# Designing a nanobody against a DUF2325 protein

The target is a DUF2325 domain-containing protein from Desulfurella.

Target sequence: MCVLVVGGMDRLEDDYIKVANKMGIKLKVFTKRVTDFSSKIGEVDALIVFTNKVSHPAKNQVAKFSKKTNKPVFLCHSCGICSLKNALKELKDSIEPKR

Starting nanobody, numbered sequentially along the chain: QVQLVESGGGSVQAGGSLRLSCVASGDISRIFVVGWFRQAPGKEREGVAALLTRSGKTYYADSVKGRFTVSLDNAKNTVYLQMNSLKPEDTALYYCAARGYILDYDHLDPDYDYWGQGTQVTVSA

The predicted pose of the binder on its target:
């Protein structure tokens, strides 16, 4: 499972990736700006956006994506490691089918 | 692309019960949250209950907690709102809504993508 993270703190980027790897999740993290957003969106299973720390253009791109796709988008109002962990748990429940 | 049709509204005396239904059709694979909202005359639309379609997790407004239950029947693509111990204050036009994203809080935020036309619930004293 691959997740695109938009926003967050630069200094936590490596920690974000490490936490996700322990959960079996590959992250692509863009803490400043997202280049080639359309291409990157096609490569992932889900999005996380840290709305408390994200550029307006990136937020607008994610808003458009969430209305046009069946891939889940999780909007977080805080950008710490605990917030990411909780979002990844919820995304796993939302992506993986329940029987 | 997604259509929502509510039913089950009506008039009932205080203390009574009603069950609302919301049938979803169209491109429903993109729906991750379903919610029930209500609007009384002269008031703003307010969130009543929400359900995460994949995990089954539910959320309720404090004013209805313990009295209302939201549930999902995936086989029928139908969301229910069981309303018990109804009060005159529950009188409102009730809407079903759906969206394709998840929030970490404020699960009753009215920023939803798809809405039904509403079904009236009237509770007399």

Every structure here is computed, and every effect on binding is a judgment drawn from a predicted interface rather than a measurement.

## Design 1

Q: Could the binder replacements S29I, F32D and S55I weaken the interaction with the target?

A: Yes, they are predicted to weaken it, so the starting nanobody stays. Neither it nor this variant of CDR1 and CDR2 is placed reliably on the target, so contacts cannot tell us why.

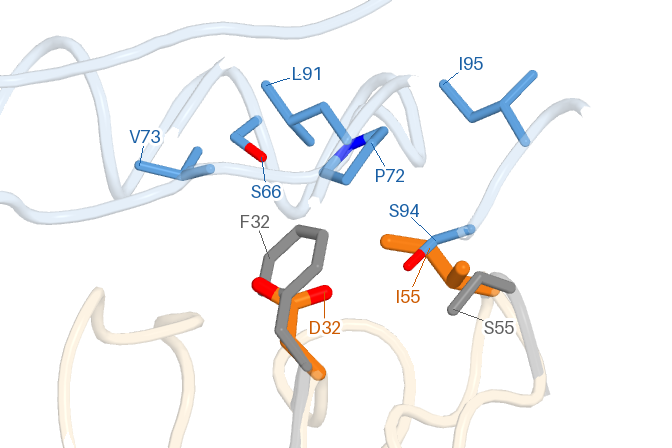
F32D and S55I near target P72 and I95, with the old binder laid onto the new pose, old side chains gray, new ones orange and target residues blue. Only one of the repeated predictions is pictured each time, with dashes for its possible hydrogen bonds; a bond that most other predictions lack is treated as absent in the text.

## Design 2

Q: Is Y101V, in CDR3, deleterious to binding?

A: No, it is predicted to be neutral. The binder now has a credible placement, with valine against target strand residues V73 and L75, but no clear gain follows and the replacement is not kept.

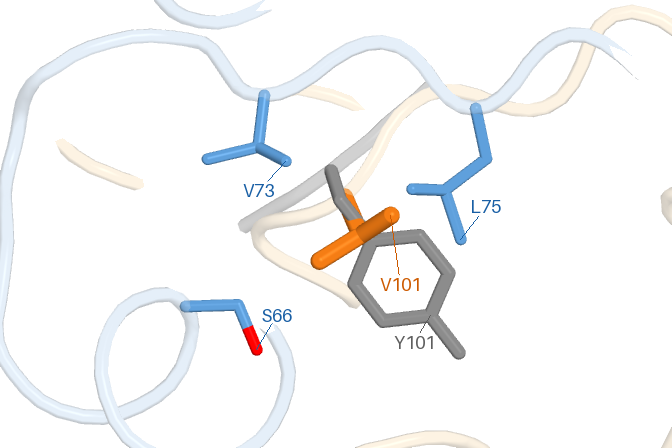
Y101V beside target S66, V73 and L75.

## Design 3

Q: Is F32H, in CDR1, tolerated without loss of affinity?

A: Yes, predicted affinity is about unchanged. Histidine rests on target P72 and hydrogen-bonds to the backbone of target N70, yet the starting nanobody remains the best design so far.

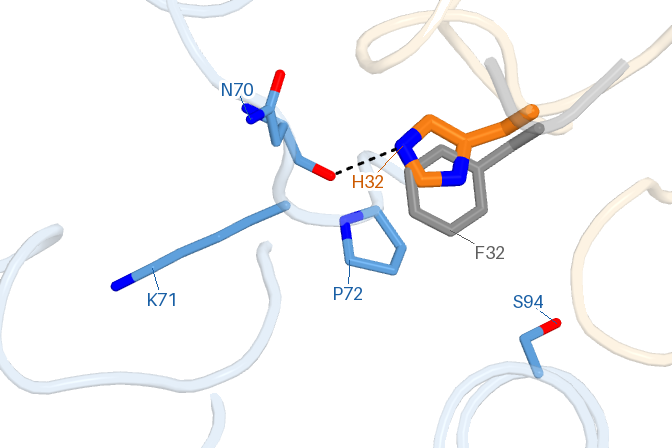
F32H beside target N70, K71 and P72.

## Design 4

Q: Does D104T, in CDR3, sacrifice binding strength?

A: No, predicted strength improves, and this becomes the best design so far. The binder gains a well-defined placement, although threonine only grazes target F74 and L75. The benefit may come from removing a charge that is costly to hold beside hydrophobic residues.

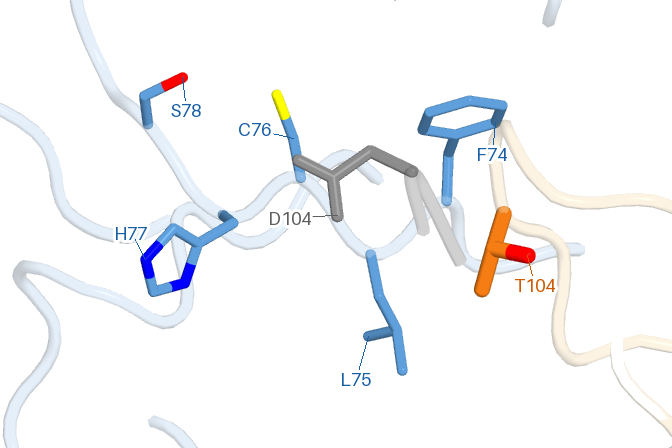
D104T near target F74, L75 and C76.

## Design 5

Q: Could R54W in CDR2, with I102L and Y105M in CDR3, weaken the interaction?

A: Yes, a large weakening is predicted, and design 4 stays. Beforehand, binder R54 lies along target S94, I95 and E96, binder I102 meets target L75, and binder Y105 sits against target F74, N86, A87 and E90. Afterward the placement is uncertain, and no single replacement can be blamed.

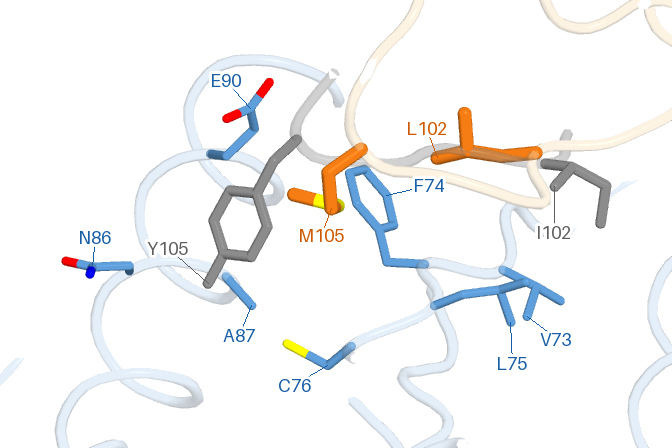
Y105M and I102L near target F74, L75, A87 and E90.

## Design 6

Q: Are Y101D, T104L and H107R, all in CDR3, deleterious to binding?

A: Yes, severely so in the prediction, and none is kept. Binder Y101 had shared a backbone hydrogen bond with target V73, and binder H107 had hydrogen-bonded to target E90. The variant has no dependable placement, leaving the cause open.

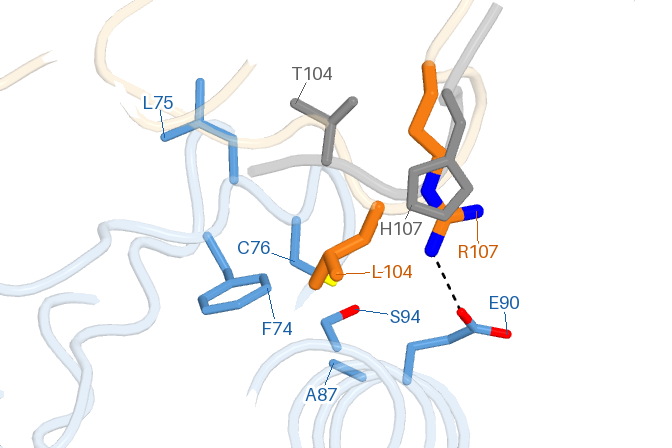
T104L and H107R near target F74, L75 and E90.

## Design 7

Q: Are R30N, in CDR1, and Y101I tolerated without loss of affinity?

A: Yes, and predicted affinity even improves greatly, so both join T104 in the best design so far. Binder N30 still touches target N70, without arginine's hydrogen bond. Isoleucine trades tyrosine's contact with target K67 for S66, N70 and K71, keeping the backbone bond to V73, while binder I102 gains contact with that same valine. CDR3 plausibly seats more snugly, though the two replacements share the credit.

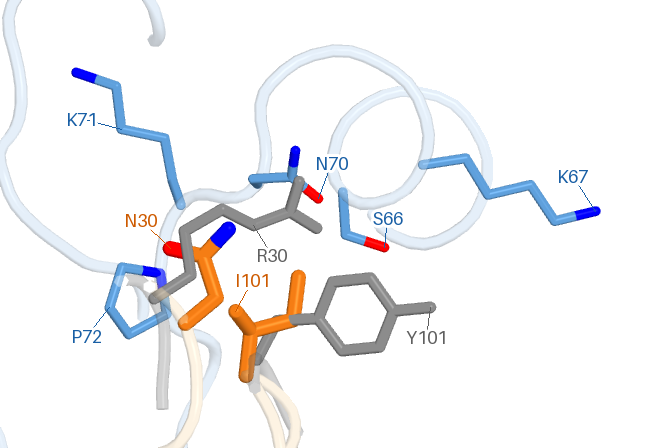
Y101I and R30N beside target S66, K67, N70 and K71.

## Design 8

Q: Do F32L, I101A and I102L sacrifice binding strength?

A: Yes, much predicted strength is lost, and design 7 stays. Binder L32 reaches target P72 but no longer I95. Alanine keeps the backbone bond but gives up target S66, N70 and K71, while binder L102 retains its partners. Thinner packing at positions 32 and 101 is a likely explanation.

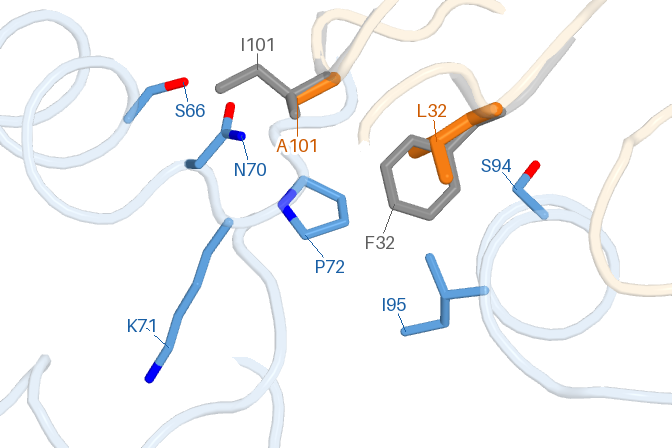
I101A and F32L near target S66, N70, P72 and I95.

## Design 9

Q: Could F32Y and Y105F weaken the interaction?

A: Unlikely; it is expected to stay similar, and design 7 remains our base. Binder Y32 still covers target P72 and I95. Binder F105 holds target F74 and A87 and adds E90, but loses C76, N86 and the hydrogen bonds to the S83 and A87 backbones. Binder H107 also loses its bond to target E90. Keeping the rings may matter more than keeping these bonds.

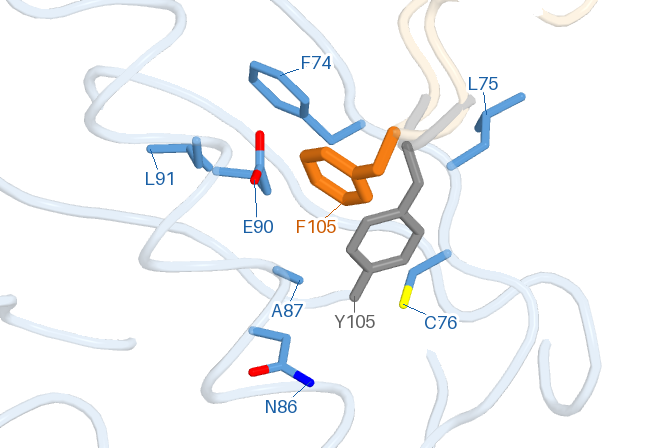
Y105F among target F74, N86, A87 and E90.

## Design 10

Q: Are F32G, S55T and Y59R deleterious to binding?

A: Yes, the predicted harm is large, and they are dropped. In CDR2, binder S55 had hydrogen-bonded to the backbone of target D93, and binder Y59 to target E90. Glycine also removes the ring covering target P72 and I95. Disturbing any of these could matter, but the new complex is too uncertain to say.

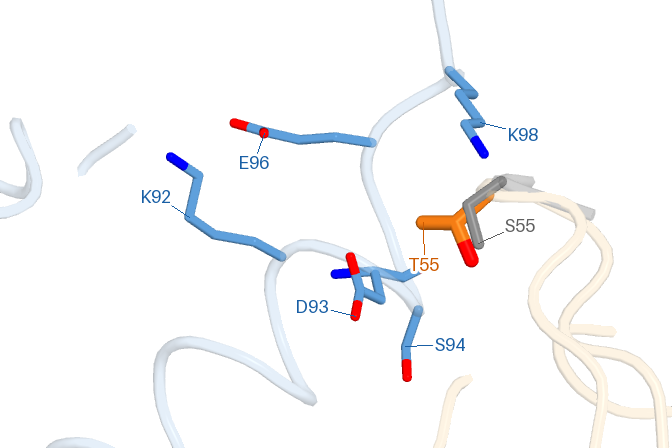
S55T near target D93 and S94, with the variant laid onto the earlier design's pose.

## Design 11

Q: Are F32L and T104P tolerated without loss of affinity?

A: No, predicted affinity falls sharply, and neither is kept. Leucine again misses target I95. Proline only brushes the target, as threonine does, but neighboring binder Y105 exchanges its links to target helix residues S83, N86 and A87 in part for ones to L75 and H77. Proline's rigid backbone may redirect the loop, though its effect is not isolated.

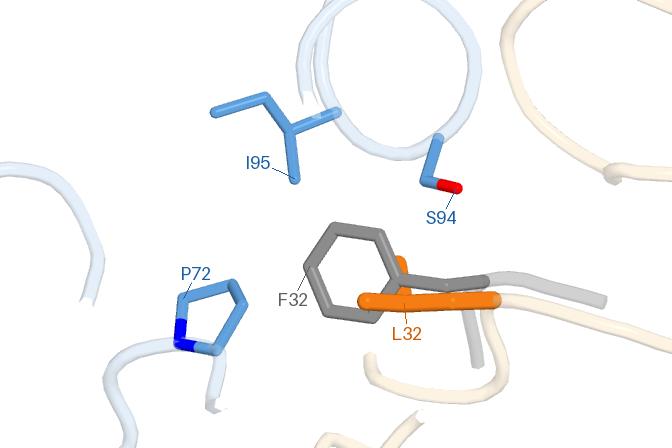
F32L beside target P72, S94 and I95.

## Design 12

Q: Do S55F, K57R and I101W sacrifice binding strength?

A: Yes, the computed loss is large, so design 7 stays. Phenylalanine loses serine's hydrogen bond to target D93, and position 57's salt bridge moves from target D93 to E90. Tryptophan meets target L75, abandoning isoleucine's packing and its backbone bond to target V73. The whole binder shifts, perhaps to accommodate the added bulk.

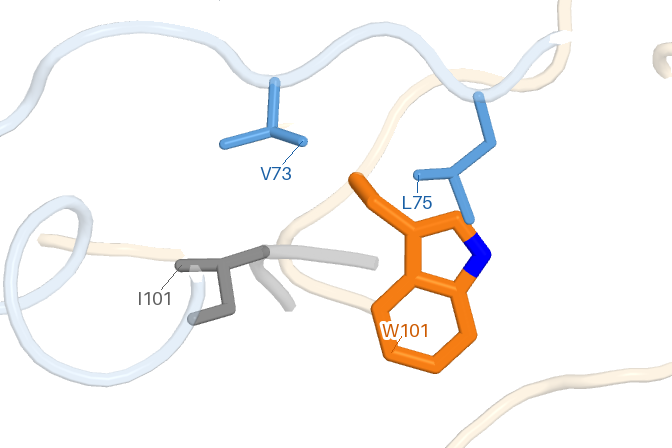
I101W near target V73 and L75, with the old binder laid onto the new pose.

## Design 13

Q: Could T104L alone weaken the interaction?

A: Yes, it is predicted to weaken it greatly, and threonine stays. Leucine makes fuller contact with target L75, but binder Y105 loses target C76 and its hydrogen bond to target S83. A larger side chain here seems to gain its own contact at its neighbor's expense.

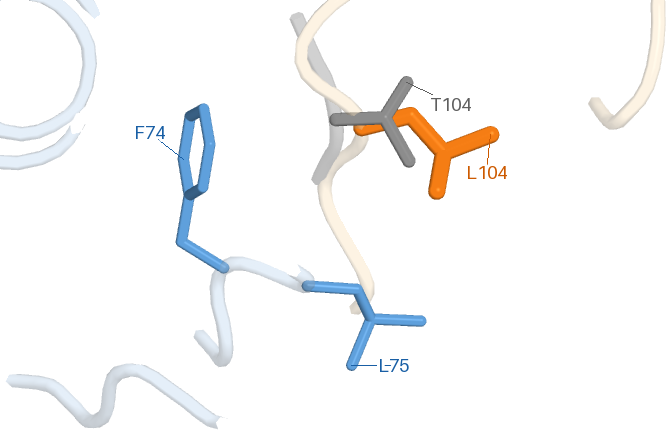
T104L beside target F74 and L75.

## Design 14

Q: Are L52A, in CDR2, and Y105N deleterious to binding?

A: Yes, modelled binding suffers badly, and both are discarded. Alanine scarcely reaches target D93, where leucine had rested. Asparagine keeps only target F74 of tyrosine's partners, and binder K57 ends up near the like charge of target K89. Lost packing probably contributes, though we cannot divide the blame.

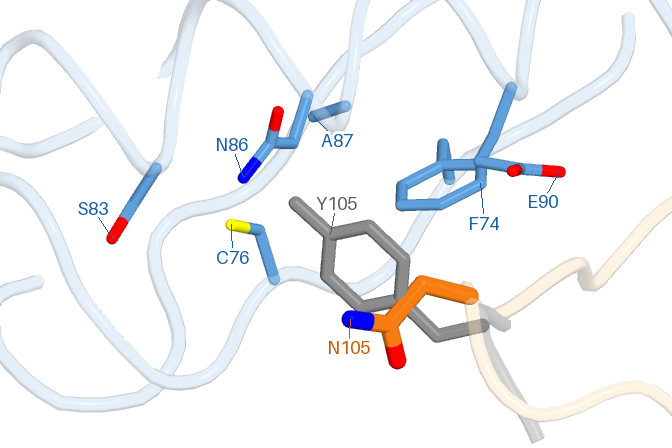
Y105N near target F74, C76, N86 and A87.

## Design 15

Q: Are N30R, T104D and H107K tolerated without loss of affinity?

A: No, much predicted affinity is lost, and design 7 stays. The earlier contacts with target N70 and E90 cannot be followed, because the placement becomes unreliable. Design 4 makes the returning aspartate a suspect, without proving it responsible.

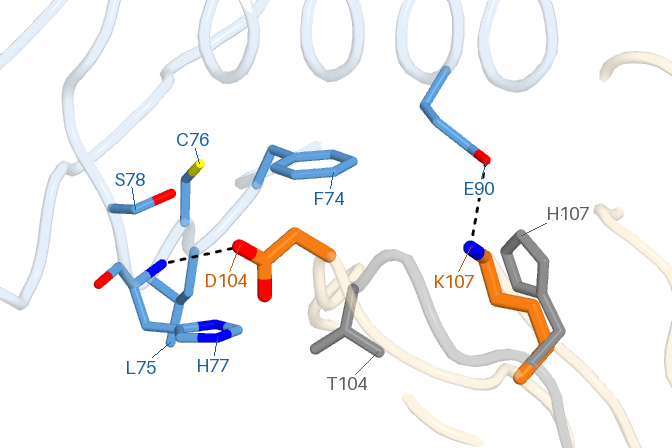
T104D and H107K near target F74, L75 and E90.

## Design 16

Q: Do R54D, I102V and Y105R sacrifice binding strength?

A: Yes, predicted strength drops steeply, and none is retained. The replacements reverse a charge beside target S94 and I95, shorten a side chain against target V73 and L75, and put a charge where a ring met target F74. Each could hurt, but no trustworthy complex emerges to distinguish them.

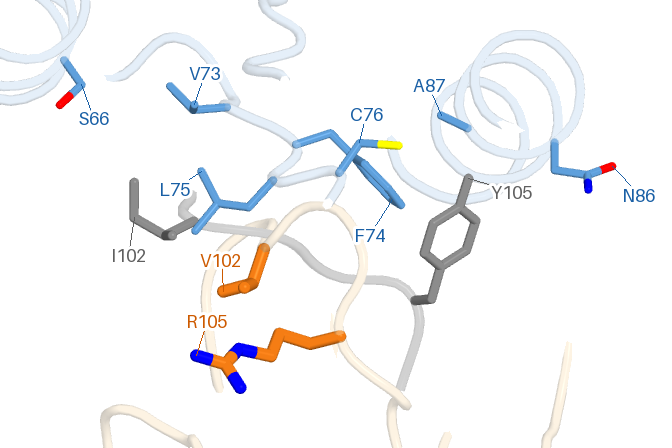
Y105R and I102V near target V73, F74, L75 and A87, with the variant laid onto the earlier design's pose.

## Design 17

Q: Could F32Y, Y105F and H107K weaken the interaction?

A: Unlikely; they are predicted to strengthen it, and all three enter the best design so far. Binder Y32 keeps target P72 and I95, while binder F105 contacts target F74, C76, N86, A87 and E90. Lysine turns histidine's hydrogen bond with target E90 into a salt bridge. Only H107K separates this from the neutral design 9, so that charge pairing probably supplies the gain.

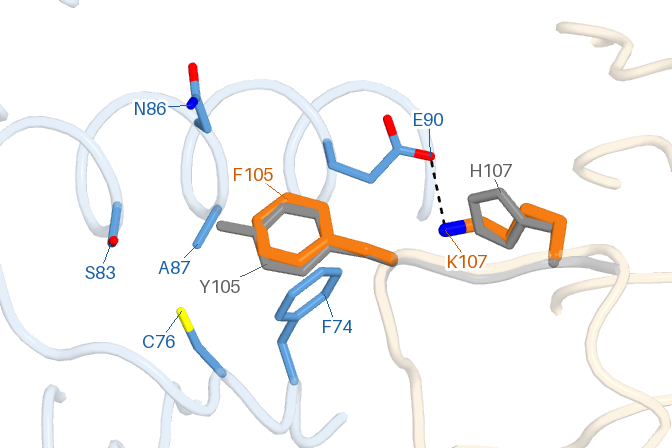
Y105F and H107K beside target F74, A87 and E90.

## Design 18

Q: Is L103I, in CDR3, deleterious to binding?

A: Yes, it is predicted to be deleterious, so leucine stays. Isoleucine preserves the backbone bonds to target V73 and L75 and the contact with F74, even adding S94. However, binder F105 loses target C76, and binder K107 no longer lies snugly against target E90. Branching nearer the backbone may nudge the loop out of place.

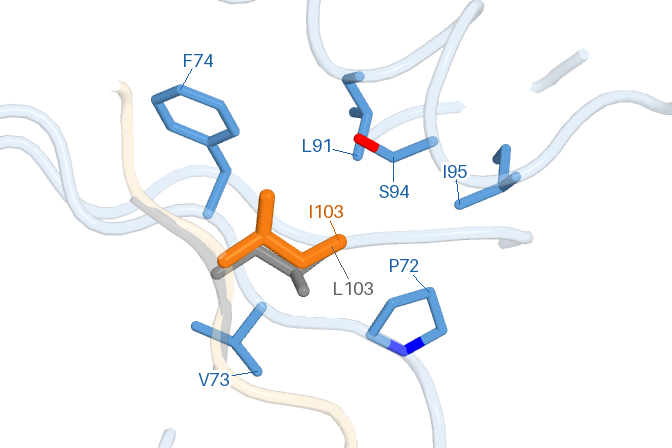
L103I among target V73, F74 and S94.

## What this target wants

Design 17 is the best overall, with far better predicted binding than the start. It carries R30N, F32Y, Y101I, D104T, Y105F and H107K.

Final sequence: QVQLVESGGGSVQAGGSLRLSCVASGDISNIYVVGWFRQAPGKEREGVAALLTRSGKTYYADSVKGRFTVSLDNAKNTVYLQMNSLKPEDTALYYCAARGIILTFDKLDPDYDYWGQGTQVTVSA

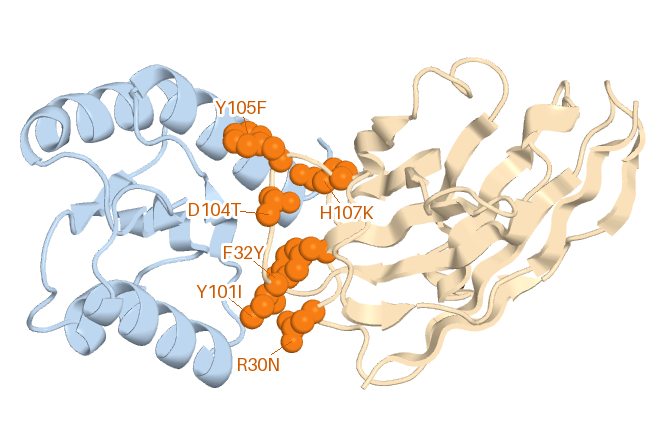
The final complex, with the target pale blue, the binder pale orange and side chains that differ from the start as orange spheres.

The predictions favor a CDR3 that pairs with the target strand at V73 and L75 through the backbones of binder I101 and L103. They favor aliphatic side chains at binder positions 101 to 103, a small uncharged threonine at 104, an aromatic ring at 105 between target F74 and the nearby helix, and lysine at 107 facing target E90.

Around this core, the favored designs keep phenylalanine or tyrosine at binder position 32, spanning target P72 and I95, with binder N30 against target N70. Binder L52, R54, S55, K57 and Y59 supply packing, hydrogen bonds and salt bridges along the target helix from E90 to I95, although their individual importance is untested.

The predictions disfavor aspartate or leucine at binder position 104 and isoleucine at 103. They also disfavor combinations that strip the rings from 32 or 105 in the improved designs, put alanine, aspartate or tryptophan at 101, or rework CDR2. A new contact is worth judging by what its neighbors give up.